Shaping a nanobody against a Martelella WYL domain-containing protein

A phenylalanine set between two prolines in a loop is the most distinctive residue of this site on the target, a WYL domain-containing protein from Martelella. The binder is a nanobody with three variable loops, CDR1 to CDR3. All structures and binding effects here are computed predictions, not laboratory observations.

Target sequence: MTTFFQTMRLLWIDAAVQSEQALLRRADICQTFDISISQAALDLRQFQTAFPGRLEYDRSAKGYRAAAQSMPSFPECEPATIRTSTASIAIAKKRLDRAKGGAA

Starting nanobody: QVQLVESGGGLVQPGGSLRLSCAASGITFKVYHMGWYRQAPGKQRELVARSYHNRPSYYADSVKGRFTISRDNDKSTVYLQMNSLKPEDTAVYYCNIAELNIATFTMYVSWGQGTQVTVSS

Folding the sequences together gives this model.
Amino acid sequence: MTTFFQTMRLLWIDAAVQSEQALLRRADICQTFDISISQAALDLRQFQTAFPGRLEYDRSAKGYRAAAQSMPSFPECEPATIRTSTASIAIAKKRLDRAKGGAA
Amino acid sequence: QVQLVESGGGLVQPGGSLRLSCAASGITFKVYHMGWYRQAPGKQRELVARSYHNRPSYYADSVKGRFTISRDNDKSTVYLQMNSLKPEDTAVYYCNIAELNIATFTMYVSWGQGTQVTVSS
């Protein structure tokens, strides 16, 4: 399960920086996926190891942007499709987590 | 588990040509992309060219028109034809594969060991 959700988060990171004005913070990952700041930091490190030069840190905005002239790691994964799919999966996961906690 | 073996590096004079090969083993029918990166001493590893499963290949601006990436799926091999080589192309060249297993929805990225390219008169 962690491998599935980590793949989802890495694809989301690639999609999240595709627009020209996109700024990605660790908090955005945490809020989107309901994960710890430590896990978001790990995801970013794993992404940058897999795709060197895809991200650039903007010190003044305190977040990540796509590096100039960089290429999406998975260009066949349309940003709107990833955002929609991710939102649906996140909603379903929250419902399952509540059901397990409520059943107790 | 994908294993990558690069070959074809060497010493060449400016204006010369080299053809790099990256032989992959352990690839199944999956969505995967293969790429060439390079790393000069004291610099970060940079993307040179990338072959996508179902899209045109990508080239860094510094190599456009001089380098060509191609792949032979029957041999599970990707090539980098490097023409009009310049001293600034001197680096260790690494092959990379990004594999997305659709059945398990897992991503795996593998790197080769690297092959040295030296462009010097």

Numbering is sequential along each chain, not by an antibody scheme. Initially, the nanobody's CDR2 lies against the target loop around that phenylalanine, Phe74, while CDR3 reaches target Phe51, Phe74 and the first helix. Each trial is compared with the baseline, the best design so far. Substitutions are always in the nanobody.

Trial 1. Changing Tyr52 to Leu and Asn54 to Ser in CDR2 reduces predicted binding. Tyr52 packs against target Met71 and Pro75 and hydrogen-bonds to the Pro72 backbone, while Asn54 has no steady contact. Leucine cannot supply that bond, which may matter, but the variant has no reliable pose to examine. The baseline stays.

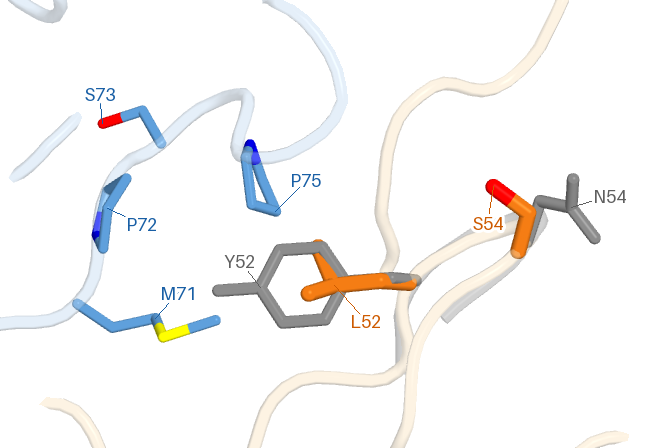
Tyr52 to Leu and Asn54 to Ser, overlaid on the earlier pose near target Met71, Pro72 and Pro75, with old side chains gray, new ones orange and target residues blue. Dashes in these pictures mark polar contacts in a single prediction; some don't hold up in repeat predictions, and the text doesn't count them.

Trial 2. With Ala98 to Ile, Tyr108 to Ser and Val109 to Leu in CDR3, predicted binding is improved. Position 98 keeps target Phe51 but leaves Phe74, Ser108 grazes target Met1, and Leu109 extends from target Ala50 to Thr49. Nanobody Tyr32 replaces His33 against target Phe74 and Glu76, and nanobody Met107 loses a backbone hydrogen bond to target Thr7. Larger aliphatic side chains may fill this surface better, though the credit cannot be divided. All three carry forward.

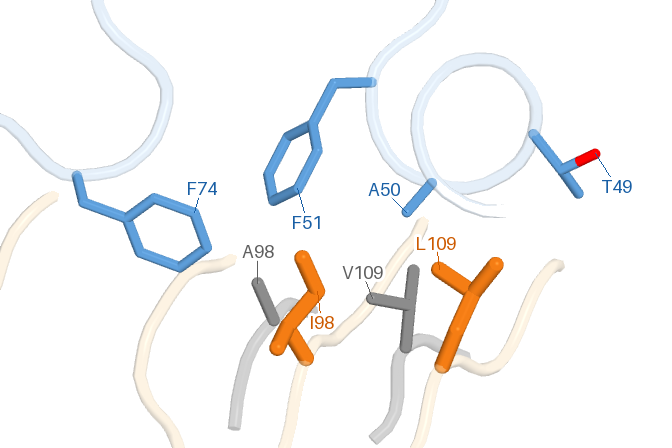
Val109 to Leu and Ala98 to Ile beside target Thr49, Ala50, Phe51 and Phe74.

Trial 3. Pairing Tyr52 to Leu with Tyr58 to Gln in CDR2 improves predicted binding. Leu52 keeps target Pro75 but gives up Met71. Gln58 retains Met71, adds Pro75 and hydrogen-bonds to the target's Pro72 backbone. Nanobody His33 regains its bond to target Glu76, while nanobody Arg55 leaves Pro75. Leu52 also appeared in trial 1, so context matters: glutamine's amide may supply the bond that leucine cannot. Both join the baseline.

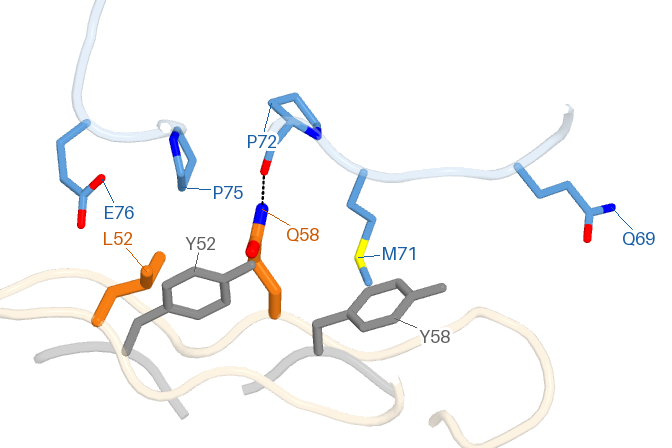
Tyr58 to Gln and Tyr52 to Leu beside target Met71, Pro72 and Pro75.

Trial 4. Arg55 to Lys in CDR2, with Ser108 to Asn and Leu109 to Asn in CDR3, leaves predicted binding essentially unchanged. Lysine preserves the positive charge and the packing against target Glu76. Asn108 rests more fully on target Met1, whereas Asn109 keeps target Ala50 but loses Thr49. A small gain and loss may cancel, and the baseline stands.

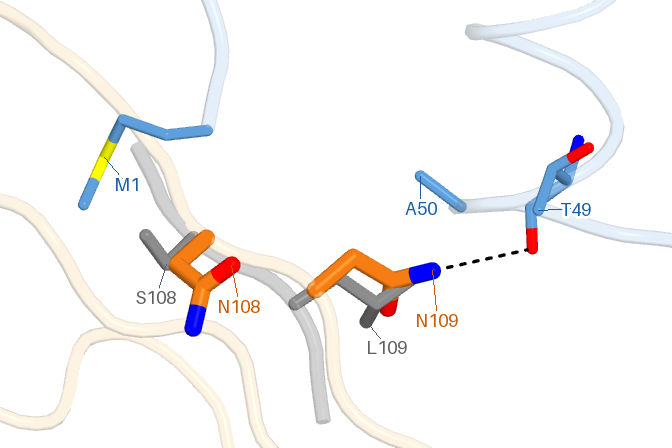
Leu109 to Asn and Ser108 to Asn near target Met1, Thr49 and Ala50.

Trial 5. Predicted binding improves when Arg55 goes to Ser in CDR2 and Leu100 to Phe in CDR3. Leu100 has no steady contact, but Phe100 reaches target Phe74, plausibly adding favorable packing between aromatic rings. Ser55 only brushes target Glu76, so a positive charge seems dispensable here. Nanobody Arg50 also gains target Phe51, and nanobody Ser108 settles against target Met1. The pair is kept.

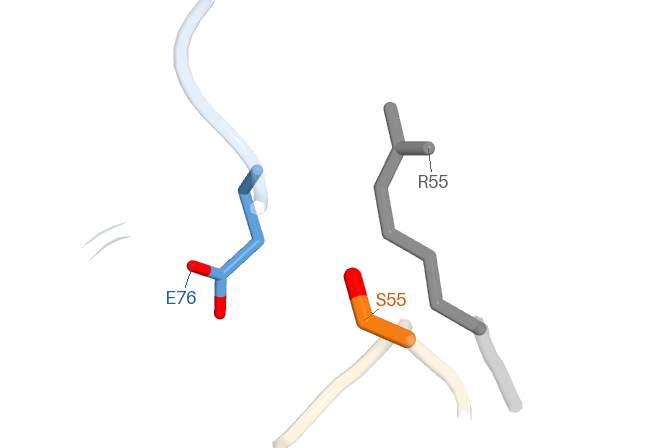
Arg55 to Ser beside target Glu76.

Trial 6. Arg50 to Phe in CDR2, together with Ser108 to Leu, sharply reduces predicted binding. Arg50 packs against target Phe51 and Ser73 and hydrogen-bonds to the Ser73 backbone, while Ser108 touches target Met1. Phenylalanine has no side-chain donor for that bond, a possible cause, but no dependable pose emerges. Neither is kept.

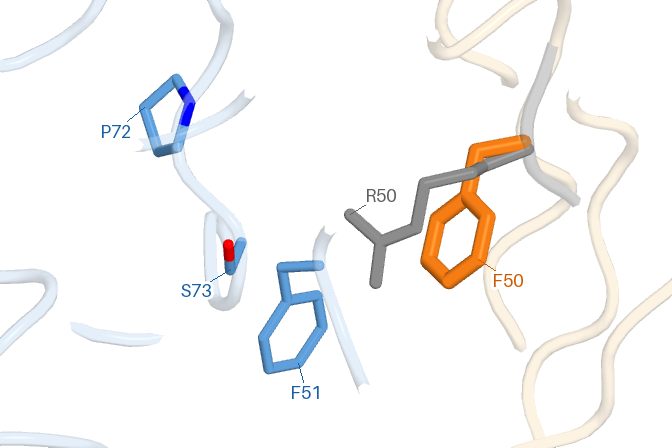
Arg50 to Phe, overlaid on the earlier pose near target Phe51, Pro72 and Ser73.

Trial 7. Three CDR2 substitutions, Leu52 to Trp, Ser55 to Ile and Tyr59 to Asp, greatly reduce predicted binding. Trp52 adds target Ser73 to its Pro75 contact, Ile55 packs on Pro75 and Glu76, and Asp59 loses a light touch on Met71. However, nanobody Arg50 and Gln58 both lose their hydrogen bonds to the target backbone. The added bulk may displace these polar anchors. The baseline holds.

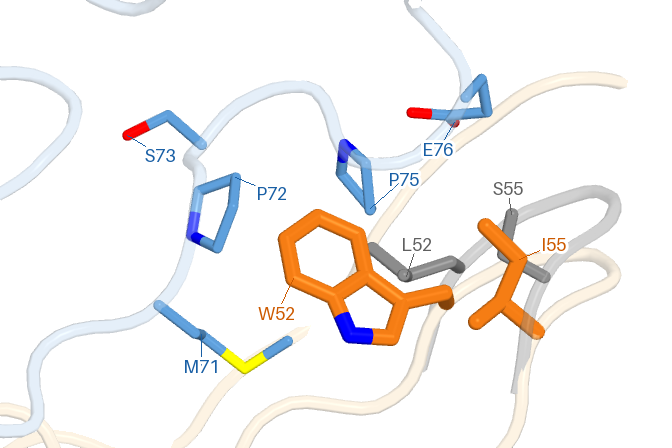
Leu52 to Trp and Ser55 to Ile near target Ser73, Pro75 and Glu76.

Trial 8. With Arg50 to Leu and Ser55 to Tyr, predicted binding falls steeply. The variant cannot be placed with confidence. As in trial 6, the arginine that bonds to the target's Ser73 backbone is gone, although a large ring where serine just touches target Glu76 could also interfere. Both are discarded.

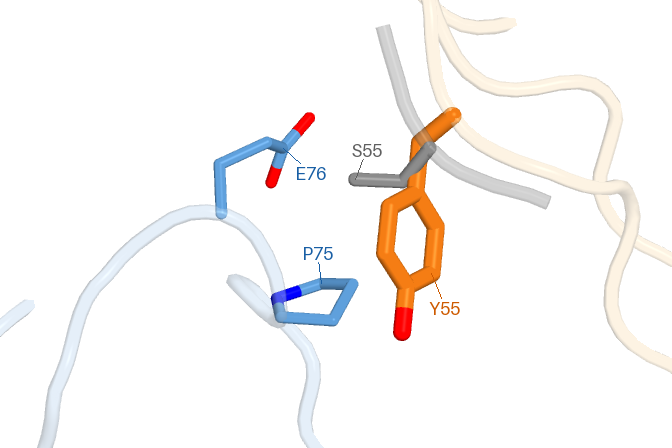
Ser55 to Tyr, overlaid on the earlier pose near target Pro75 and Glu76.

Trial 9. Phe105 to Tyr and Ser108 to Tyr in CDR3 reduce predicted binding. Phe105 packs against target Phe4, Thr7, Met8 and Leu11, and its backbone bonds to Thr7. Tyr105 keeps all but Met8, and Tyr108 still meets target Met1. Nanobody Thr106 and Met107 lose target Met1 and Leu10, respectively. The hydroxyl may suit this nonpolar helix face poorly, or the extra bulk may shift CDR3. The baseline remains.

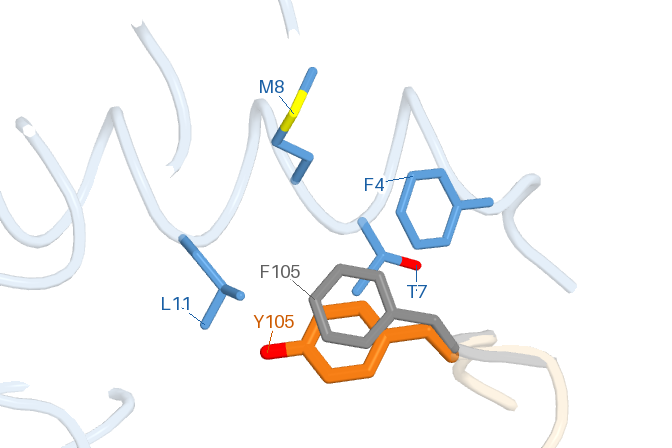
Phe105 to Tyr against target Phe4, Thr7, Met8 and Leu11.

Trial 10. Predicted binding is reduced by Leu52 to Met with Ser55 to Gly. Met52 still packs on target Pro75, while Gly55 loses the slight contact with Glu76. Nanobody Arg50 lets go of target Phe51 and Ser73, including its hydrogen bond, perhaps because more flexible residues loosen CDR2. Neither carries forward.

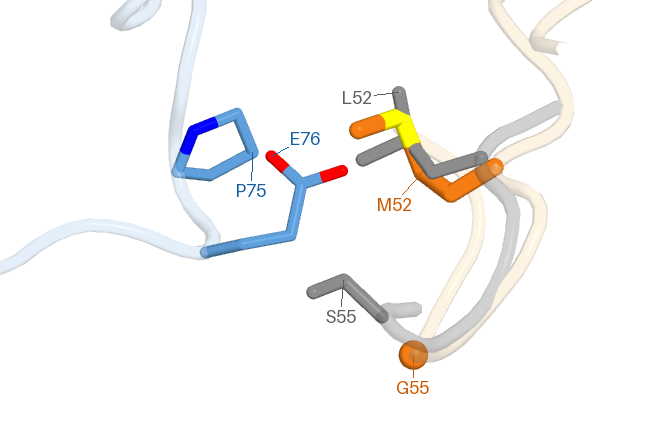
Leu52 to Met and Ser55 to Gly near target Pro75 and Glu76.

Trial 11. Tyr59 to Phe and Ser108 to Ala make no appreciable difference to predicted binding. Position 59 still skims target Met71, and position 108 still packs on target Met1. Each substitution removes only a hydroxyl, and neither group appears important. The baseline is retained.

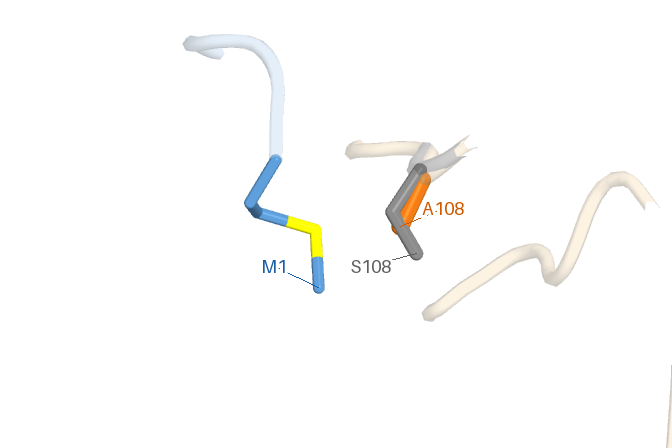
Ser108 to Ala beside target Met1.

Trial 12. Changing Thr104 to Lys, Phe105 to Leu and Thr106 to Leu in CDR3 causes a large drop in predicted binding. In the baseline, Thr104 grazes target Phe4, Phe105 covers the first helix, and Thr106 packs on target Met1, Thr2 and Thr3. Altering all three may disrupt this grip, but without a trustworthy pose the cause is uncertain. None is kept.

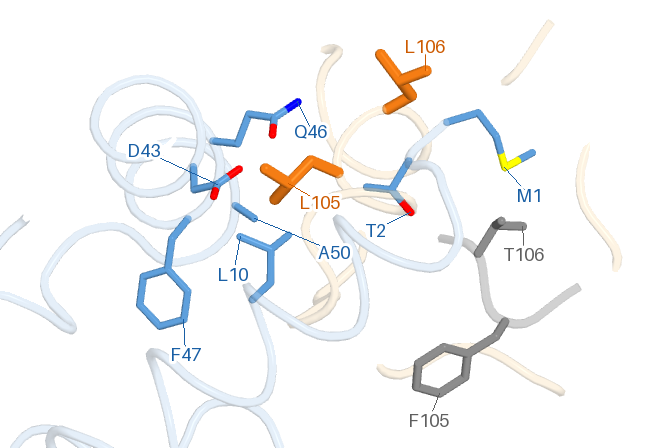
Phe105 to Leu and Thr106 to Leu, overlaid on the earlier pose near target Met1, Thr2, Leu10 and Phe47.

Trial 13. Ser55 to Ala with Phe105 to Gln lowers predicted binding. Ala55 packs on target Glu76. Gln105 keeps target Phe4 and the backbone bond to Thr7, but loses the packing on Thr7, Met8 and Leu11. A polar amide probably covers this hydrophobic patch less well than a ring. The baseline stays.

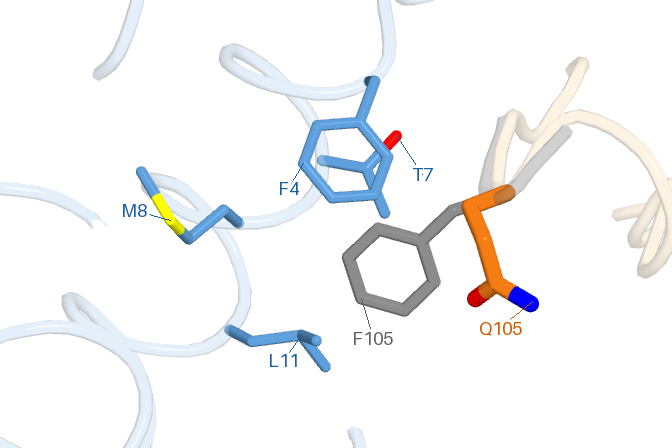
Phe105 to Gln near target Phe4, Thr7, Met8 and Leu11.

Trial 14. After His53 to Arg and Gln58 to Ile in CDR2, plus Asn96 to Tyr in CDR3, predicted binding is much reduced. Positions 53 and 96 lose faint contacts with target Glu76 and Ala50, respectively. Ile58 keeps target Met71 but cannot bond to the Pro72 backbone. Nanobody His33 and Arg50 also lose their bonds to target Glu76 and Ser73, suggesting that the polar network comes apart. All three are dropped.

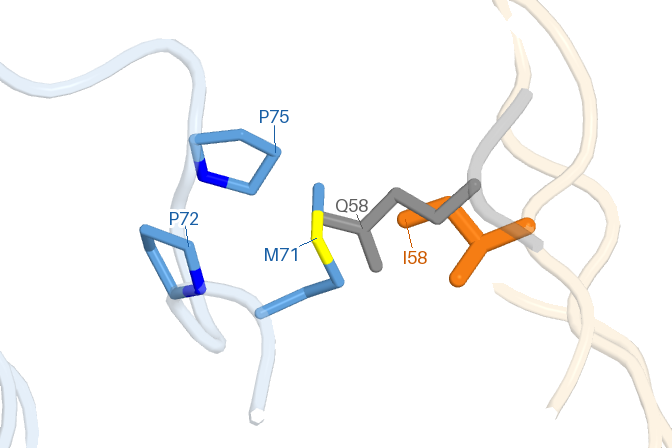
Gln58 to Ile beside target Met71, Pro72 and Pro75.

Trial 15. Leu52 to Ile and Ser108 to Gly reduce predicted binding. Ile52 keeps target Pro75, while Gly108 hardly reaches target Met1. Nanobody Phe29 gains Met1 and nanobody Tyr32 gains target Phe74 and Glu76, but nanobody His33 loses its Glu76 bond and Arg50 its hold on target Ser73. Isoleucine's different branching or glycine's flexibility may shift the fit. The baseline is unaltered.

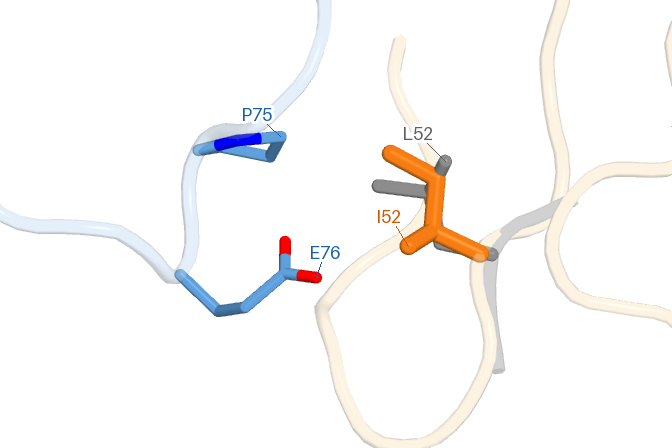
Leu52 to Ile near target Pro75 and Glu76.

Trial 16. With Phe100 to Tyr and Ser108 to Glu, predicted binding is reduced. Both positions keep their target partners, Phe74 and Met1, so their own contacts do not explain the result. Nanobody Arg50 gains a bond to the target's Pro72 backbone but stops packing on Phe51 and Ser73, possibly a poor exchange. Neither is adopted.

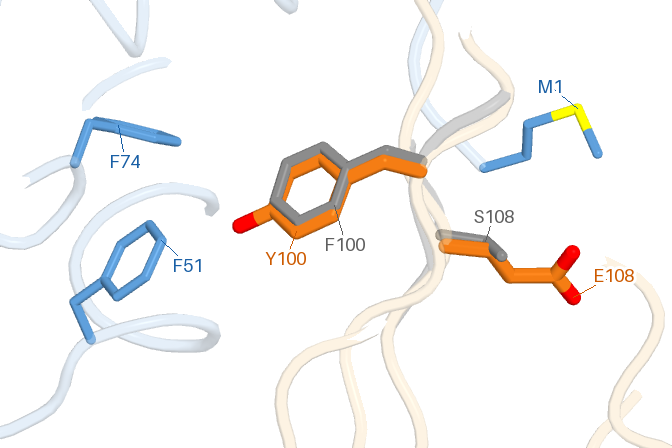
Phe100 to Tyr and Ser108 to Glu near target Met1, Phe51 and Phe74.

The best design is that of trial 5, carrying Leu52, Ser55, Gln58, Ile98, Phe100, Ser108 and Leu109. Its modelled interface is confident, and its predicted binding is greatly improved over the start.

Final nanobody: QVQLVESGGGLVQPGGSLRLSCAASGITFKVYHMGWYRQAPGKQRELVARSLHNSPSQYADSVKGRFTISRDNDKSTVYLQMNSLKPEDTAVYYCNIIEFNIATFTMSLSWGQGTQVTVSS

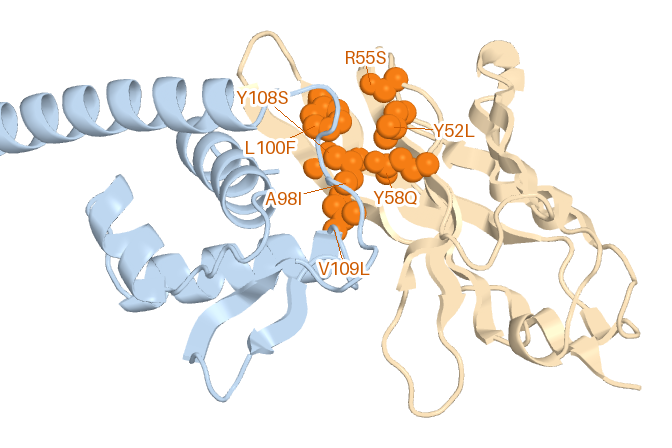
The final complex, with the target pale blue, the nanobody pale orange and side chains that differ from the start as orange spheres.

Against this target, the predictions favor hydrophobic packing from CDR3: Phe105 on the first helix, Phe100 on target Phe74, Ile98 on target Phe51, and Met107 on target Leu10 and Phe74. Along the target's proline-containing loop, they favor hydrogen-bonding side chains, with nanobody Arg50 and Gln58 reaching the backbone and His33 reaching target Glu76, alongside a modest leucine at nanobody position 52. Nanobody positions 59, 108 and 109 tolerate some variation.

The predictions argue against replacing the nanobody's Phe105, making its positions 50 or 58 nonpolar, or crowding 52 and 55, although each warning comes from combined substitutions. Extra contacts do not appear to compensate for dislodging the nanobody's Arg50 from target Ser73.